# Side-chain changes in a minibinder against a Methylophilus copper(I)-binding protein

The target is a copper(I)-binding protein from Methylophilus.

Target sequence: MKSYLKIGLVIISMAGFTVSAHADLQVLDAWVKPTMPGQPVAGAYMTLVADKETEIVDLSSPVAGKTEVHSMSMQGNVMKMKRLARVKLKAGEKMELKPGGFHIMLMELNHQIKEGEVVPISLVTQDGSGKKTTVSVKAIAASPENTEAPSGMHMHHH

Starting binder sequence: SEEDEDFEGLPPEEEHRLMNNFIIFMIQDIIDKVPLEELPPEVRAIVEGFRNGSQRNYSPRQMQIIAQFAAENLQ

All structures and binding effects described here come from computation rather than measurement.

## The first helix and the target's loops

The first variant, Phe22Arg, replaces a ring on the binder's first helix that lies against target His70, Met72, Met81, His103 and Met105. The change leaves the binder's predicted hold looser than that of the starting design. Arg22 retains only Met81, suggesting that a long, positive side chain suits this histidine and methionine patch poorly.

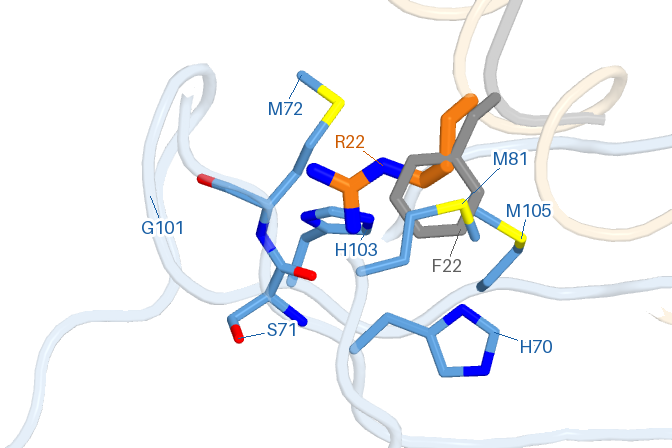
Phe22Arg beside target His70, Met81 and His103, with the old side chain gray, the new one orange and target residues blue. These views use one predicted model apiece and draw its polar contacts as dashes; some don't hold up in repeat predictions, and the text doesn't count them.

Arg56Ser shortens a binder loop residue that hydrogen-bonds to the backbone of target Pro37 and rests on Gly38. Modelled binding deteriorates. Serine only grazes target Gly38 and Pro40, and is probably too short to supply the hydrogen bond.

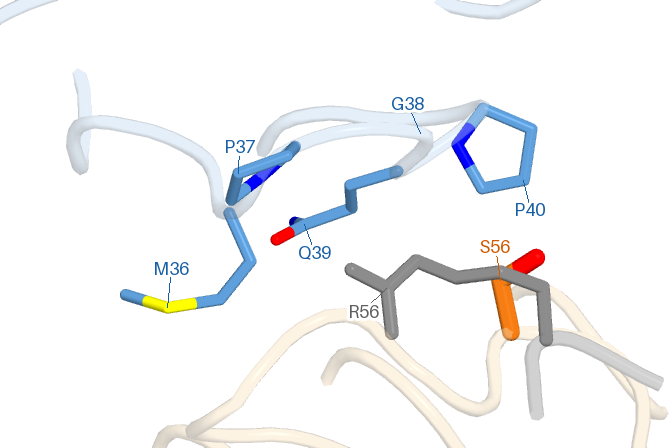
Arg56Ser with target Pro37, Gly38 and Pro40.

Asp32Tyr removes a carboxylate paired with target Lys33, at a position that also touches Pro144 and shares a backbone hydrogen bond with Thr147. The computed consequence is weakened binding. Tyrosine lies against target Ser143 and Pro144, which apparently does not repay the loss of the polar bonds.

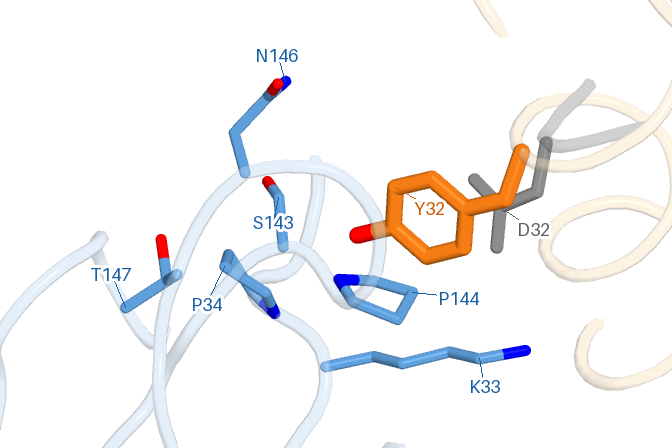
Asp32Tyr with target Lys33, Ser143, Pro144 and Thr147.

Phe50Ile, on the second helix, replaces a ring spanning target Met36 and Gln39. It leaves the predicted hold looser. Isoleucine reaches Met36 alone, so the ring's breadth seems useful against this loop.

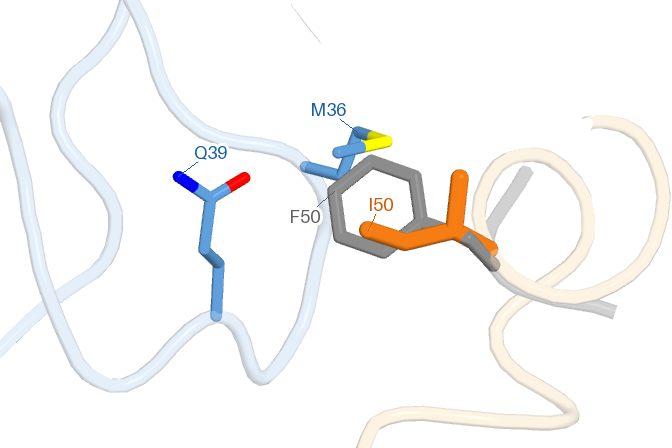
Phe50Ile with target Met36 and Gln39.

## The histidine and methionine surface

Phe22Glu puts an acid in place of the ring that sits among target His70, His103 and the nearby methionines. Predicted binding improves greatly over the starting design, and this variant becomes the running best. Glu22 hydrogen-bonds to target His103 while touching Met72, Met79, Met81 and Met105. Binder Ile23 and Ala67 also come into contact with target Met79 and Met74, respectively. Glutamate probably suits the mixed chemistry here, because its carboxylate can accept a hydrogen bond from histidine while its methylene groups lie against methionine.

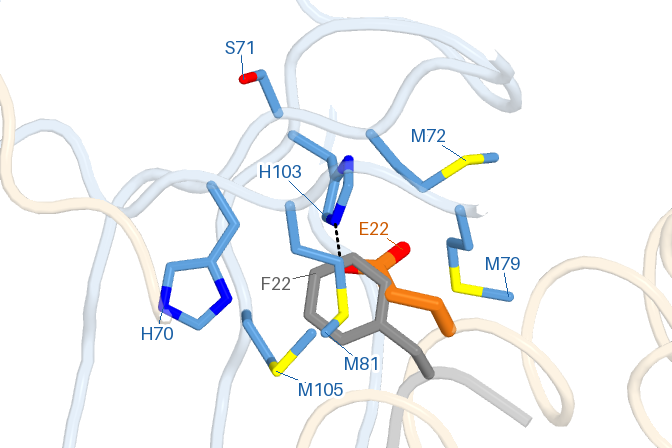
Phe22Glu with target His70, His103 and the surrounding methionines.

With Glu22 carried forward, Ile23Trp enlarges the neighbouring binder residue, which rests on target Met79. The expected consequence is weakened binding. Tryptophan covers both Met79 and Met81, but binder Glu22 parts from target Met72 and binder Ala67 from target Met74. The bulky ring may gain its contact at the expense of the surrounding fit.

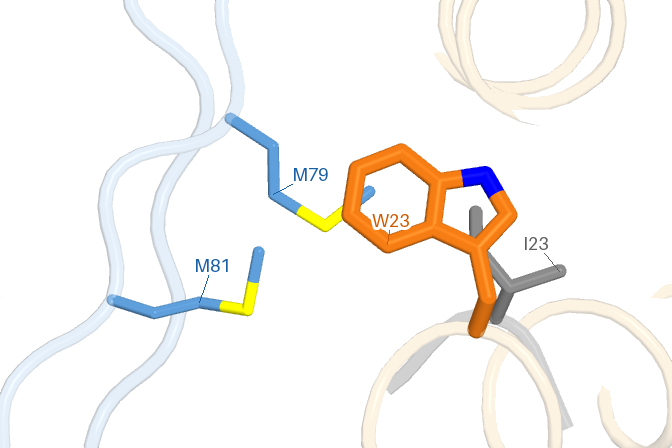
Ile23Trp with target Met79 and Met81.

Ala67Leu extends a small residue on the third helix that touches target Met74. It leaves the modelled hold tighter and joins Glu22 in the running best. Leucine reaches Met79 as well as Met74, while binder Met26 also meets Met74 and binder Gln68 hydrogen-bonds to target Asn77. A larger aliphatic group plausibly fills space beside the flexible methionines.

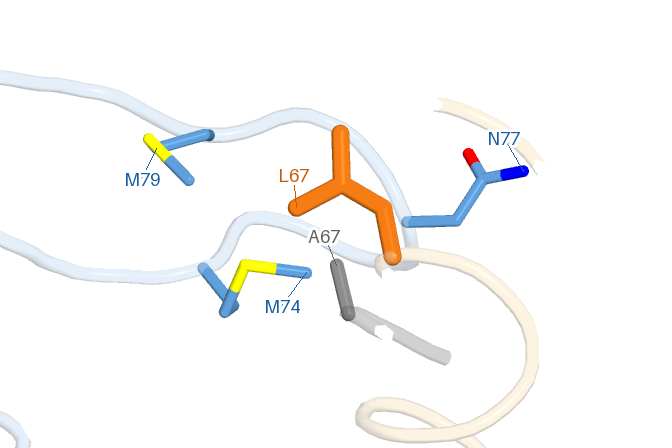
Ala67Leu with target Met74, Asn77 and Met79.

## The flanks of the interface

Phe50Val places a small, branched side chain where the binder's ring covers target Met36 and Gln39. Computed binding deteriorates sharply versus the running best. Like isoleucine, valine keeps Met36 and loses Gln39. Although the two changes are made in different backgrounds, both suggest that this position needs the reach of the ring.

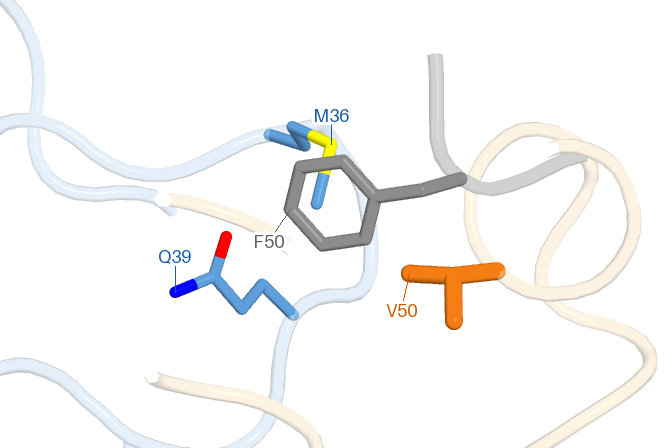
Phe50Val with target Met36 and Gln39.

Asp4Leu alters the binder's short strand, where aspartate only brushes target Lys82, Arg83 and Ala85. The predicted consequence is weakened binding. Leucine settles against target Lys82 and Leu84, yet binder Gln68 and Ala71 lose touch with target Asn77. Those losses, or the removal of negative charge near a basic strand, may outweigh the added packing.

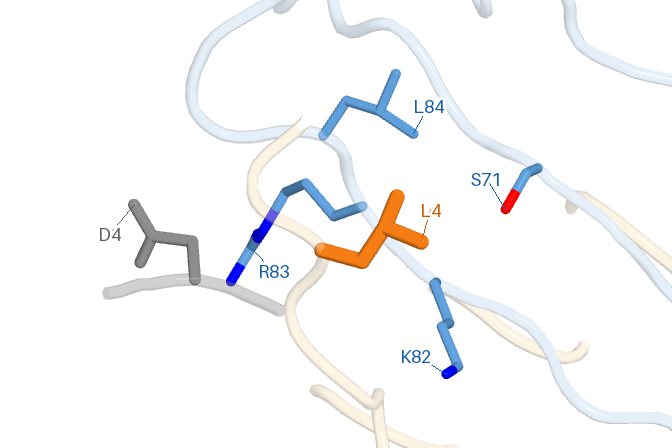
Asp4Leu with target Lys82, Arg83 and Leu84, the old binder laid onto the new pose.

Asn21Glu introduces a charge where the first helix meets target Val41 and Met105. It leaves the expected hold far looser. Glutamate keeps the same partners, so its contacts alone do not explain the result. One possibility is that a carboxylate is costly to shield from water beside these nonpolar residues, having no hydrogen-bond partner like that of binder Glu22.

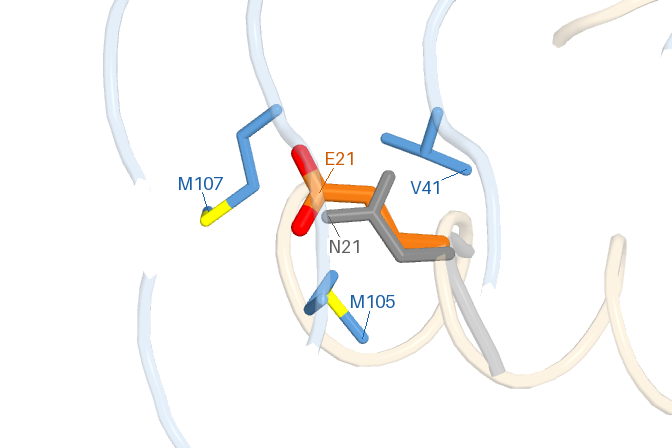
Asn21Glu with target Val41, Met105 and Met107.

Glu8Ala trims a binder loop residue in glancing contact with target Lys80. Predicted binding holds about steady, and the running best keeps Glu8. Alanine makes no lasting contact with the target, which suggests that this side chain contributes little.

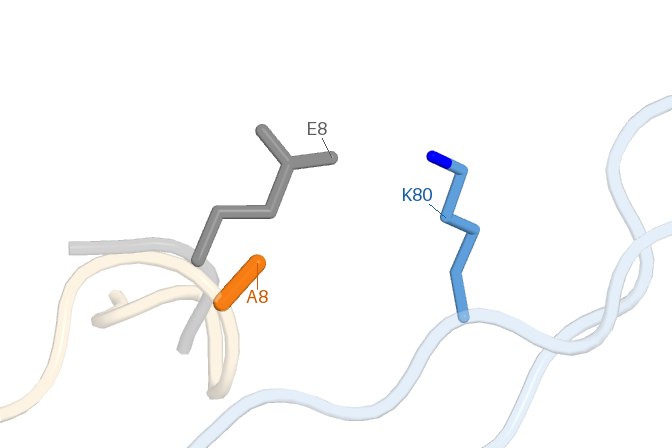
Glu8Ala with target Lys80.

## Along the first helix

Asp29Asn neutralizes a binder residue that only skims target Lys33. The computed consequence is greatly weakened binding. Asparagine makes marginal contact with target Lys33 and Pro99, and the binder shifts its pose. Such faint contacts do not account for the loss, although the negative charge may help to orient the helix through attraction to the lysine.

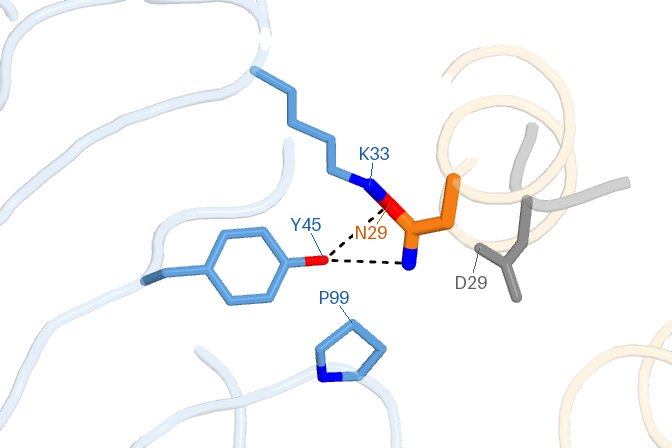
Asp29Asn with target Lys33, Tyr45 and Pro99.

Phe25Leu reduces a side chain lying across target Val41, Ala42, Gly43, His103 and Met105. It leaves the predicted hold tighter and is carried forward with Glu22 and Leu67. Leucine keeps only Gly43, His103 and Met105. Elsewhere, binder Asp6 and Glu14 gain salt bridges to target Lys82 and Arg83, respectively, and binder Phe7 gains a backbone hydrogen bond with target Met81. The smaller residue may let the binder seat more comfortably, though each of these distant bonds also appears in variants that bring no improvement.

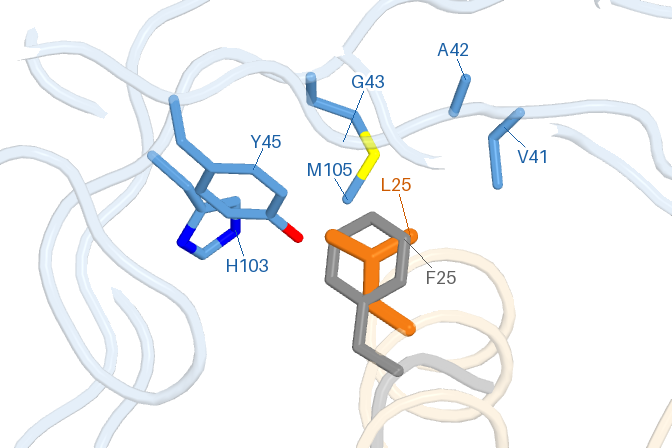
Phe25Leu with target Val41, Gly43, His103 and Met105.

Glu22Trp replaces the acid that now hydrogen-bonds to target His70 and His103 and touches Met81 and Met105. Modelled binding deteriorates versus the running best. Tryptophan retains the methionine contacts but bonds to neither histidine. Taken with phenylalanine and arginine, this implies that the site prefers a compact hydrogen-bond acceptor to aromatic bulk or positive charge.

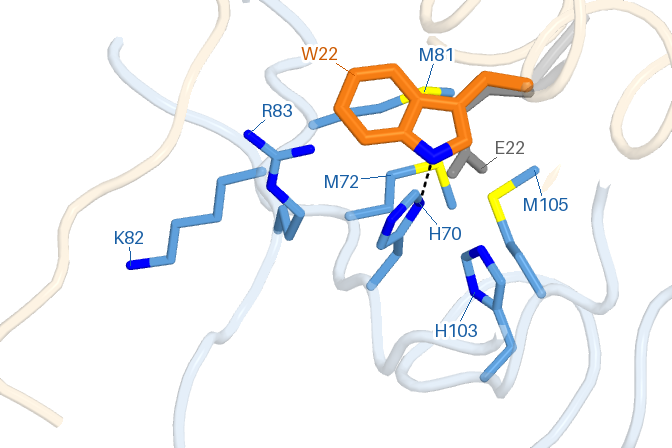
Glu22Trp with target His70, Met81, His103 and Met105.

Gln28Trp removes an amide that hydrogen-bonds to target Gln39 and the backbone of Pro34 while leaning on Lys33. The expected consequence is weakened binding. Tryptophan lies against target Lys33 and Met36 and makes a backbone hydrogen bond with the lysine, but the original bonds are gone. Glutamine, able both to donate and to accept, probably matches this loop better.

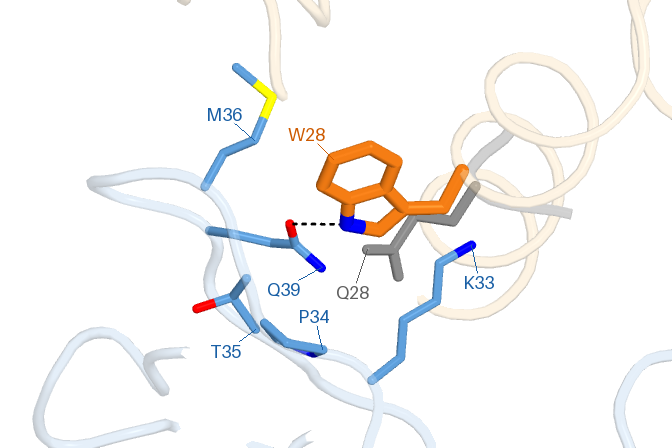
Gln28Trp with target Lys33, Pro34, Met36 and Gln39.

Lys33Phe changes the binder's own Lys33, which scarcely reaches target Pro99. It leaves the predicted hold about as it was and is not carried forward. The ring meets target Pro150, a contact that seems too peripheral to matter.

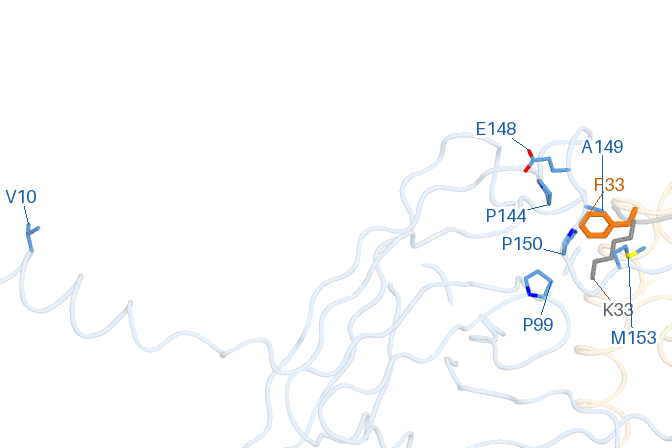
Binder Lys33Phe with target Pro99, Pro144 and Pro150.

## The interface as a whole

The best design overall combines Phe22Glu, Phe25Leu and Ala67Leu. It is predicted to bind far better than the starting design, and its interface is modelled with confidence.

Final binder sequence: SEEDEDFEGLPPEEEHRLMNNEIILMIQDIIDKVPLEELPPEVRAIVEGFRNGSQRNYSPRQMQIILQFAAENLQ

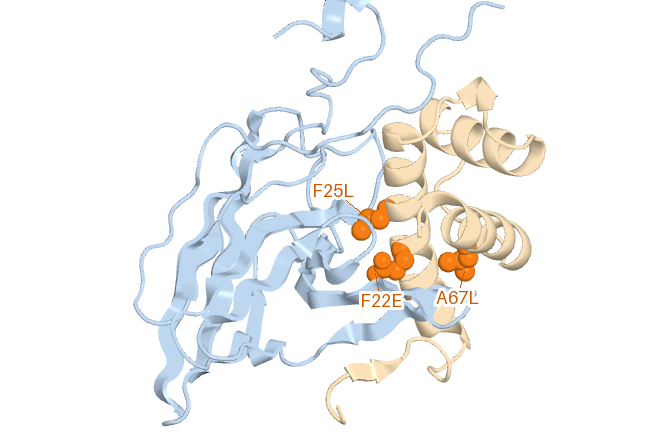
The final complex, with the target pale blue, the binder pale orange and the side chains that differ from the start as orange spheres.

The predictions favor a binder whose first helix presents a glutamate at position 22 to target His70 and His103, surrounded by uncharged side chains of moderate size. These include asparagine at 21 against target Val41 and Met105, isoleucine rather than tryptophan at 23, and leucine rather than phenylalanine at 25. On the third helix, leucine is preferred to alanine at 67, although in the final model it is binder Ala71 that contacts target Met74 and Met79.

Along the target loop from Lys33 to Pro40, the predictions favor binder Gln28 and Arg56 for hydrogen bonds, Phe50 for broad packing, and aspartates at 29 and 32 near the target's lysine. On the other flank, they favor an acidic binder strand, including Asp4, beside target Lys82 and Arg83. Binder positions 8 and 33 tolerate the changes tried.

The changes to avoid, by the same predictions, are arginine or an aromatic ring at binder position 22, an acid at 21, large rings at 23, 28 or 32, smaller residues at 50 or 56, and loss of the negative charge at 4 or 29.